The target was the transcription factor ACEII from Fusarium, possibly a single domain of it: MNPAPSINLDQFITTPPDSEVIDPPPPPPPPAQVTEISQLTDLMAGLDRLQTNFPTSQRDHLSARELTEFMKICKFDLGSFLEDLLQRSQKLLHLYPEVLKRLEPEDINCDAPDCIHNAQKILSLSKPRIPIDQSLIHLIMACHLRLLDIFDMITNHGRMCAHAVPLLPREHEPKFDMPEIKIGSFVAPKISAASMMIAMVIELQHSLSSRAEQLEGAVSLAVGNESKAAKIISLQCESLKERASDTLEGLCSLRDNLMKLGVIR

The starting design was an 83-residue minibinder: GAEEKEELFFLFMSRLRANADNGKLPDEDRKFFKAAMSAVSDDEFDDLVDAYEKYAKSGGDEDDFEDLADAYDKVYDKLFGAD

The two are predicted to dock like this:
């Protein structure tokens, strides 16, 4: 059975075949499993590409003339950019549980009737310390921070566009093209799509923040609160939560300003 | 704080834009925003409102835009204290 047009994806799923084939040639062996490090490295590269391709200004304020000139020369497909960004955000959200699994104690429930592991579990006499992969933990937090940086860039860009809208003739106002949002056969009106997208981003950021908190807790449990590794990761998680809160506030402020202008609902 | 000033100024500009179809900012809005943006002199405030309404009435005339841009920047710099 051959998979549909997604041939490349199926190459990663198959288990190693036996070597039995004479006629026709055997199917290729399954690809090696992709590690979390490899997936996070690919994610970081994709986030870096998105950040590099985003038209942004480092300036906090533009004059009225600069705002209108910015809007004249800045051509950008926000919808396609947001689709890619959201897919990468979901990838990060799904990788957090995989990283968390690496911090869980090995299950010591043995089926053997005389297994000492069951006695130790019942008595709760010891809990082994788990070696942690600090590089993996730092990499997933770095990806999360890079994602927040990109959302901050979008928020600042949107803020500049919002400030420019009153200064432009109505026929020259920027289009806020969003990806289509569908519920079955129903397609949401474009004016509502931006508010729905912002709500989806807000919920996604809450989910990511919850995962980062779970990771902090799991590290403390695995190595103890007094270890330097746990303290460093705890400080990084605290900083990440502050950054996520700032990003959320910026997104909400942008939504409110766009609603005041009547360009979204 | 700076966020409250930005929200106020943005609300003001959005009200100017919304009332451009009627030709002028209502007197009650003018009184409210003039009082709320007390760092801006009455003359600077009135200049911005008048320049905006002229620009909107002309359908975006470039000479009117230059007057609007000058008035806009003066009010913005007063509100946010470009230090």
């Amino acid at each position: 059975m051959n998979p549909a047009p997604s041939i490349n994806l199926d190459q990663f799923i198959t288990t190693p075949p036996d070597s039995e084939v004479i006629d026709p040639p055997p199917p290729p062996p399954p690809p090696a499993q992709v590690t979390e490090i490899s997936q996070l490295t690919d994610l970081m590269a994709g986030l870096d590409r998105l950040q590099t391709n985003f038209p942004t200004s480092q300036r906090d304020h533009l004059s009225a003339r600069e705002l209108t000139e910015f809007m004249k020369i800045c051509k950008f497909d926000l919808g396609s950019f947001l689709e890619d960004l959201l897919q990468r955000s979901q990838k990060l959200l799904h990788l957090y549980p995989e990283v968390l699994k690496r911090l869980e104690p090995e299950d010591i429930n043995c089926d053997a009737p005389d297994c000492i592991h069951n006695a130790q579990k019942i008595l709760s006499l010891s809990k082994p310390r788990i070696p942690i992969d600090q590089s993996l933990i730092h990499l997933i937090m770095a990806c999360h921070l890079r994602l927040l940086d990109i959302f901050d860039m979008i928020t600042n860009h949107g803020r500049m566009c919002a400030h420019a809208v009153p200064l432009l003739p109505r026929e020259h106002e920027p289009k806020f093209d969003m990806p289509e949002i569908k519920i079955g056969s129903f397609v949401a009106p474009k004016i509502s799509a931006a508010s729905m997208m912002i709500a989806m981003v807000i919920e996604l950021q809450h989910s990511l923040s919850s995962r980062a908190e779970q990771l902090e807790g799991a590290v403390s449990l695995a190595v103890g609160n007094e270890s330097k590794a746990a303290k460093i990761i705890s400080l990084q998680c605290e900083s990440l939560k502050e950054r996520a809160s700032d990003t959320l506030e910026g997104l909400c402020s942008l939504r409110d300003n766009l609603m005041k202008l009547g360009v979204i609902r | 704080g700076a966020e409250e000033k930005e929200e106020l100024f943005f609300l003001f500009m959005s009200r100017l834009r919304a009332n451009a179809d009627n030709g002028k900012l209502p007197d009650e809005d003018r009184k409210f925003f003039k009082a709320a943006m007390s760092a801006v002199s009455d003359d600077e405030f009135d200049d911005l409102v008048d320049a905006y309404e002229k620009y909107a009435k002309s359908g975006g005339d470039e000479d009117d835009f230059e007057d609007l841009a000058d008035a806009y920047d003066k009010v913005y710099d007063k509100l946010f204290g470009a230090d």

Let's begin with the site, which was mostly helical. Binder helix 1 lay against target residues R159 to E173 and reached N257 and L261. Helix 3 met the target's P166 and L167, while helix 4 shared L167 and covered the stretch from H61 to T68. Every structure here was computed, and every statement about binding was inferred from those models, with nothing measured.

Each mutation was made in the binder, on the best design so far, which we'll call the baseline.

## Design 1: F10N

In helix 1, F10 rested against the target's A162, H163, N257 and L261. With asparagine there, the design was predicted to bind far worse, and no reliable complex emerged. A small polar amide probably could not replace the ring on this partly hydrophobic patch. The starting design remained the baseline.

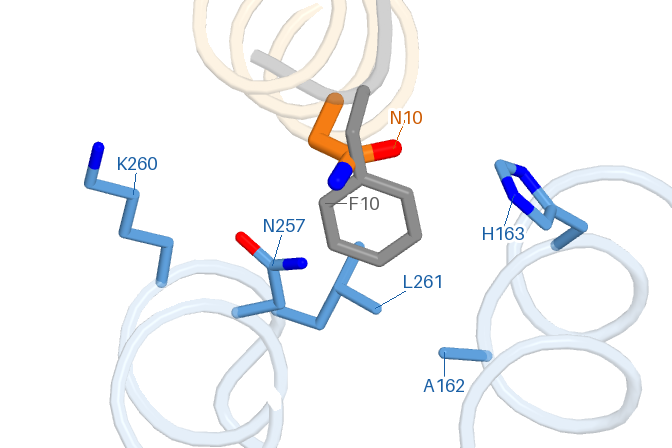
F10N, with the old side chain in gray, the new in orange, and target residues A162, H163, N257, K260 and L261 in blue. Here and below, any dashes link polar atoms that lie close in one sampled model; some don't hold up in repeat predictions, and the text doesn't count them.

## Design 2: S14Y

One turn along, S14 only grazed the target's K260 and L261. Tyrosine outperformed it in silico, and S14Y joined the baseline. Y14 lay against target residues A162, V165, P166, L261 and V263 and hydrogen-bonded to the A162 backbone. It apparently filled a hydrophobic hollow that serine had left empty.

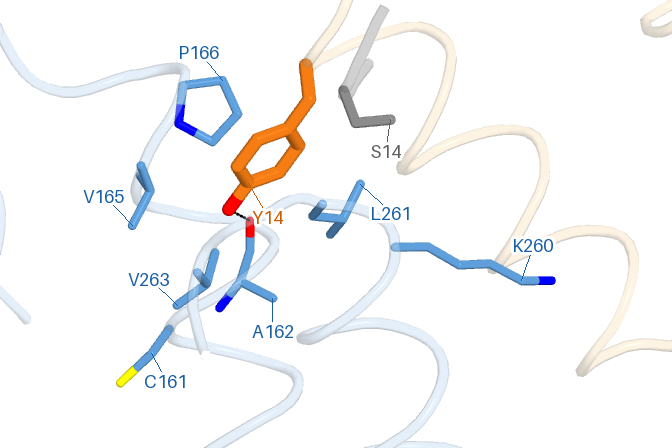
S14Y among target residues A162, V165, P166, L261 and V263.

## Design 3: E66D

E66, in helix 4, formed a salt bridge with the target's R65. Shortening it to aspartate left the prediction about level, and the baseline stood. D66 kept the bridge and added a backbone hydrogen bond with R65, though binder residues F9 and F10 lost some packing. Either acid seemed able to reach.

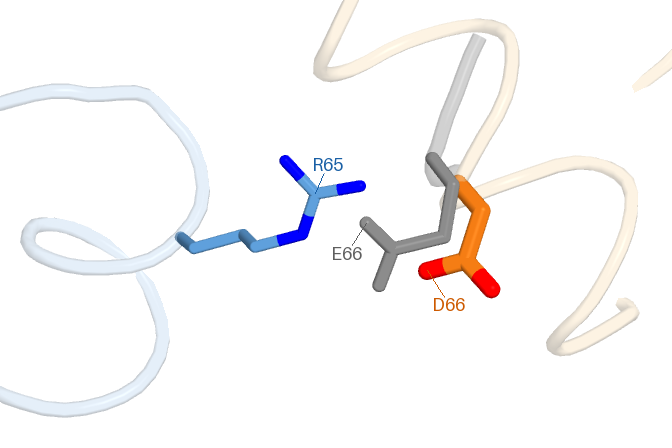
E66D beside target residue R65.

## Design 4: Y55H

On helix 3, Y55 touched the target's L167 and hydrogen-bonded to its backbone. Histidine was comparable by the score and was not adopted. H55 leaned on target P169 instead, binder D73 gained a salt bridge to target R65, and binder F9 and F10 lost contacts. These shifts may have cancelled out.

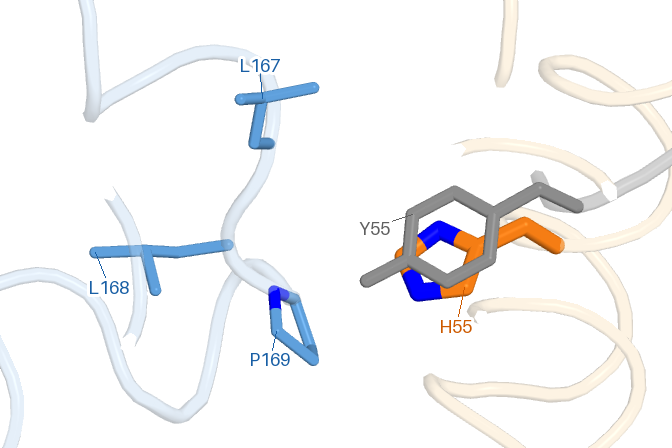
Y55H with target residues L167, L168 and P169.

## Design 5: Y14M/D73Y

Y14 occupied its hollow, while D73 in helix 4 touched target S63 and hydrogen-bonded to the A64 backbone. The double mutation underperformed badly in silico and was dropped. With no trustworthy pose and two changes at once, we cannot say whether the missing ring, the bulk at 73 or both were responsible.

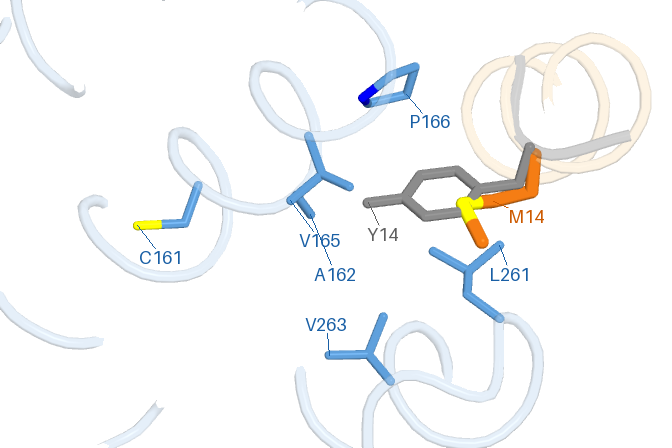
Y14M overlaid on the baseline pose, near target residues A162, V165, P166, L261 and V263.

## Design 6: Y52N

Y52, in helix 3, sat against the target's P166 and hydrogen-bonded to its backbone. The modelled interaction got weaker with asparagine, so tyrosine stayed. N52 hardly reached P166, and although binder R17 gained hydrogen bonds to the target backbone, they apparently did not make up for the tyrosine's packing and reach.

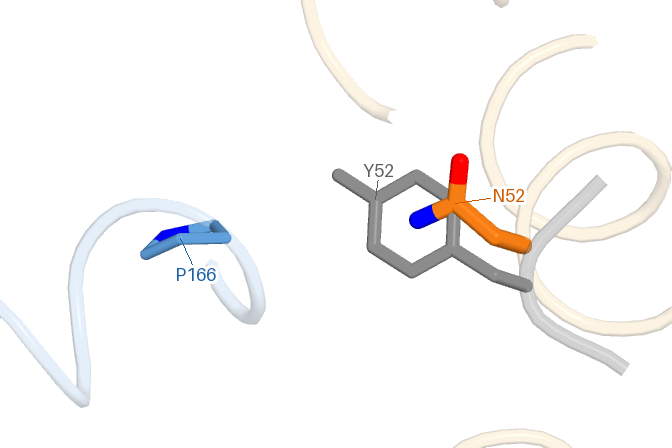
Y52N next to target residue P166.

## Design 7: Y72Q/Y76S

In helix 4, Y72 covered the target's A64, L67 and L167, and Y76 met its H61. Replacing both gave a design far inferior by the score, and it was discarded. Q72 retained only L167, S76 made no lasting contact, and helix 1 lost some packing too. Lost aromatic surface was a likely cause, though this design could not apportion it.

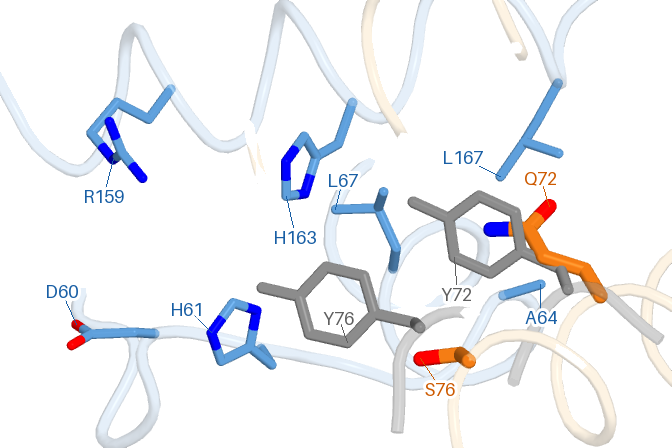
Y72Q/Y76S with target residues H61, A64, L67, H163 and L167.

## Design 8: E7L/F10L

Back in helix 1, E7 just brushed the target's N257 and K260, and F10 sat on A162, H163, N257 and L261. With two leucines, the design was predicted to bind better and became the baseline, retaining Y14.

L7 packed against N257 and K260, L10 kept A162, H163 and L261, and binder L11 now reached L261. The pair plausibly broadened the helix's hydrophobic face, but neither mutation was tested alone.

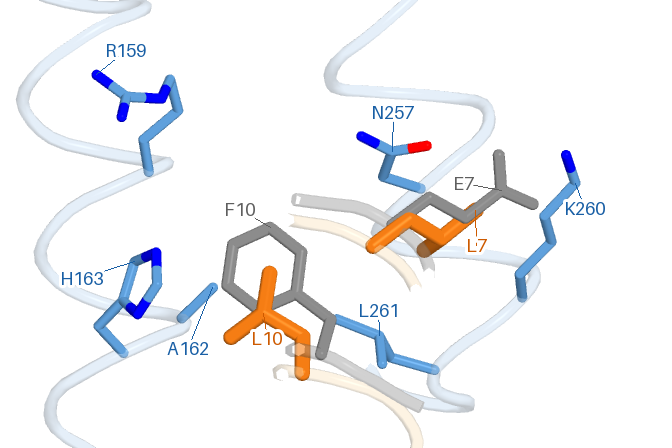
E7L/F10L facing target residues A162, H163, N257, K260 and L261.

## Design 9: Y55F

In this baseline, Y55 hydrogen-bonded to the backbone of target L167. Removing its hydroxyl made little difference in silico, and the mutation was not kept. F55 nestled against target L167, L168 and P169, perhaps trading the hydrogen bond for packing of similar value.

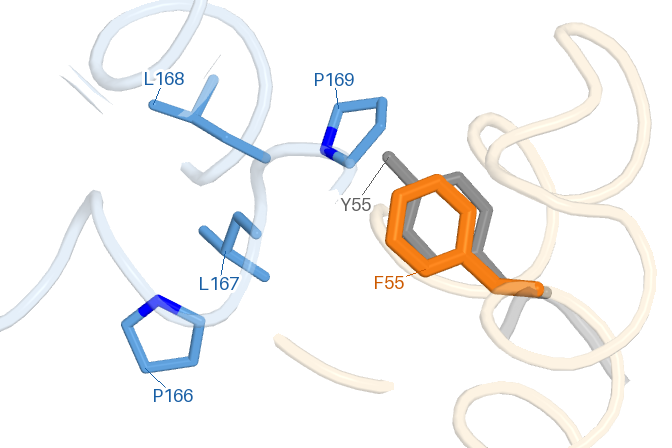
Y55F alongside target residues P166 to P169.

## Design 10: Y76T

Y76 rested on the target's H61. Threonine came out about even by the score, leaving the baseline unchanged. T76 had no stable partner, but binder F80 picked up H61 and binder D73 bridged to target R65, while binder R17 lost target V165. This tolerance hinted that Y72 had been the costlier loss in design 7, although the substitution and baseline differed.

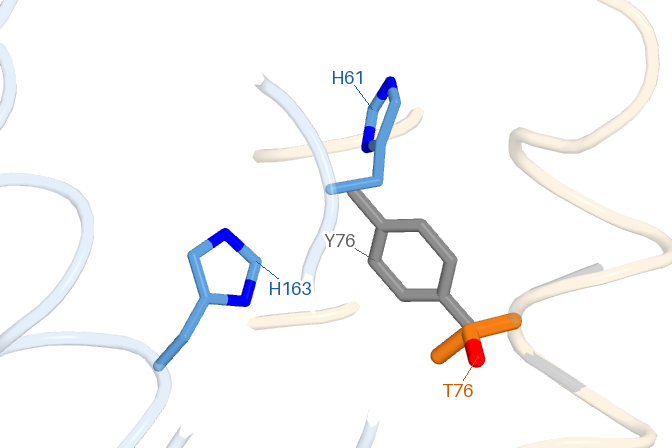
Y76T near target residues H61 and H163.

## Design 11: R17V/Y52L

R17, in helix 1, stretched along the target's V165, P166 and R170 and formed a salt bridge with E173. It also made a backbone hydrogen bond with R170, despite their like charges. Y52 held target P166. Predicted binding was far worse after both mutations, and neither was kept. No dependable pose was found, possibly because both grips on P166 were disturbed together.

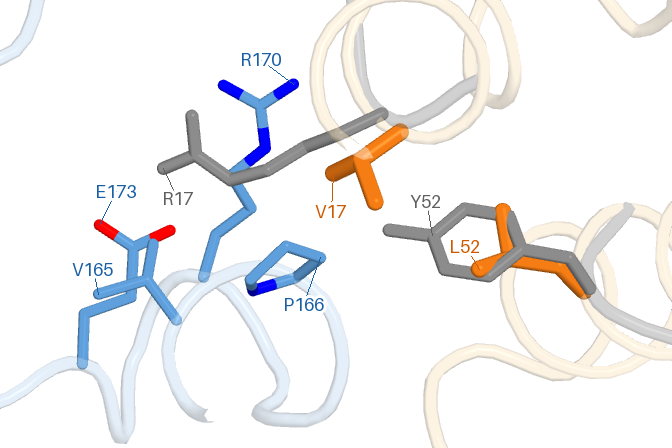
R17V/Y52L overlaid on the baseline pose, with target residues V165, P166, R170 and E173.

## Design 12: D21W

Further along helix 1, D21 formed a salt bridge with the target's R170. With tryptophan the modelled interaction was essentially unchanged, so aspartate remained. W21 lay against target P169 and R170, and that packing may have offset the lost charge pair.

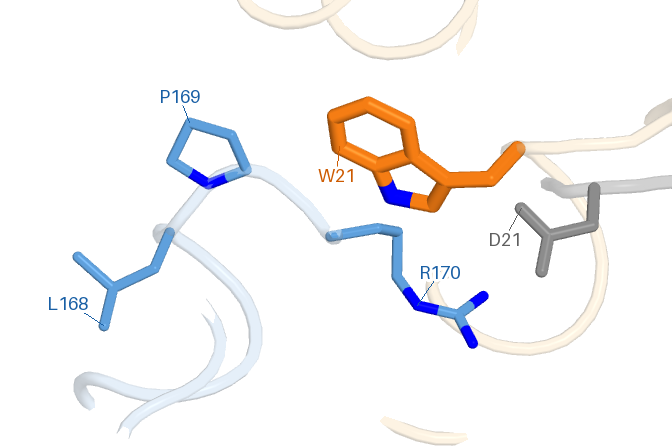
D21W beside target residues L168, P169 and R170.

## Design 13: Y14S

Y14 still spanned the hollow around target A162 and L261, and this mutation restored the original serine. The design underperformed in silico, so Y14 stayed. S14 scarcely met L261, while binder R17 gained hydrogen bonds to the target backbone. Filling the hollow seemed to matter even with the new leucines present.

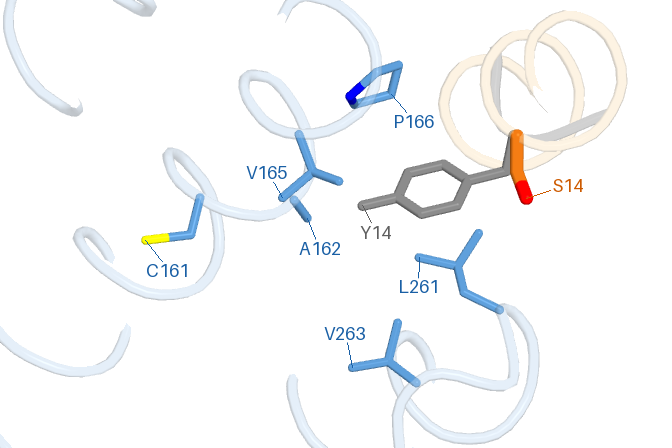
Y14S among target residues A162, V165, P166, L261 and V263.

## Design 14: R17T/Y55M

R17 engaged the target's V165, P166, R170 and E173, and Y55 bonded to its L167 backbone. This pair of mutations was greatly inferior by the score, gave no credible pose and was set aside. Since position 55 had tolerated other changes, suspicion fell on losing R17. However, those replacements were both aromatic, and R17 was never mutated alone.

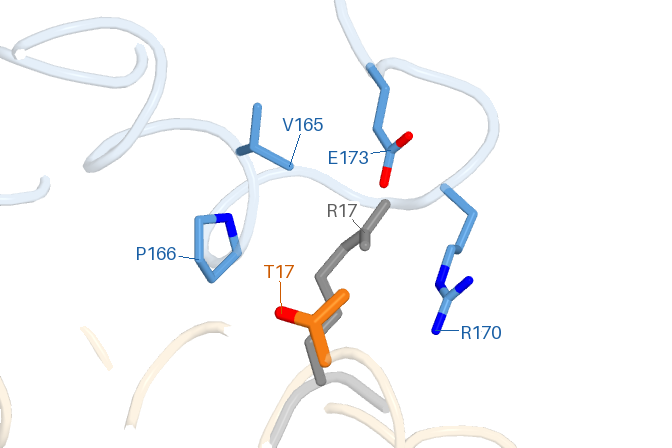
R17T overlaid on the baseline pose, with target residues V165, P166, R170 and E173.

## Design 15: E66Q

E66 paired with the target's R65, and glutamine removed its charge. Predicted binding held steady, as did the baseline. Q66 hydrogen-bonded to R65, suggesting that a neutral polar partner sufficed here.

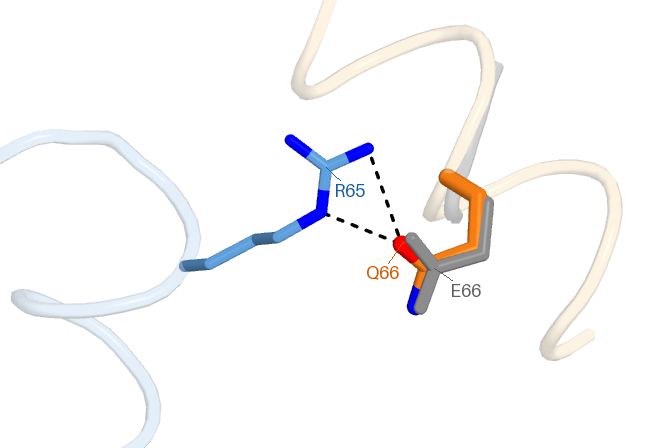
E66Q facing target residue R65.

## Design 16: F80M

F80, in helix 4, had no persistent contact with the target. Methionine performed about equally in silico and was not carried forward. M80 found no partner either, which probably explained the indifference. Elsewhere, binder Y55 gained packing with target L167, and binder L10 lost target A162.

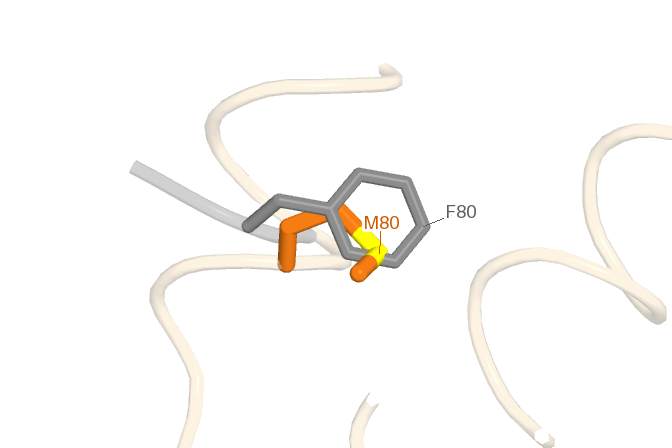
F80M, with no target residue close enough to be drawn.

## The final design and the target's preferences

The best design overall was design 8, carrying E7L/F10L/S14Y: GAEEKELLFLLFMYRLRANADNGKLPDEDRKFFKAAMSAVSDDEFDDLVDAYEKYAKSGGDEDDFEDLADAYDKVYDKLFGAD

It was predicted to bind far better than the start, with a confidently modelled interface.

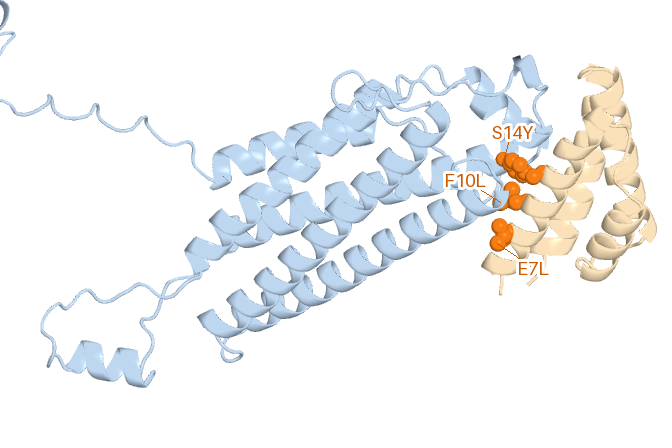
The final complex, with the target in pale blue, the binder in pale orange and side chains that differ from the start as orange spheres.

So what did this target want? The predictions favored a hydrophobic face on binder helix 1, with leucines at 7 and 10 together covering the target's A162, H163, N257, K260 and L261. The clearest single preference was tyrosine at 14, filling the neighboring hollow and bonding to the A162 backbone. They also favored tyrosine at binder position 52, against target P166. Arginine at 17 and tyrosine at 72 looked worth keeping, though that evidence came only from double mutations.

Other binder positions were more forgiving. Position 55 accepted other rings, 66 accepted either acid or glutamine opposite target R65, and 21, 76 and 80 each tolerated the one substitution tested alone.

The changes to avoid, according to the predictions, were small polar residues at 10, 14 or 52, along with the pairs Y14M/D73Y, Y72Q/Y76S, R17V/Y52L and R17T/Y55M. Above all, the models favored side chains large enough to cover the target's nonpolar surface around A162, P166 and L261.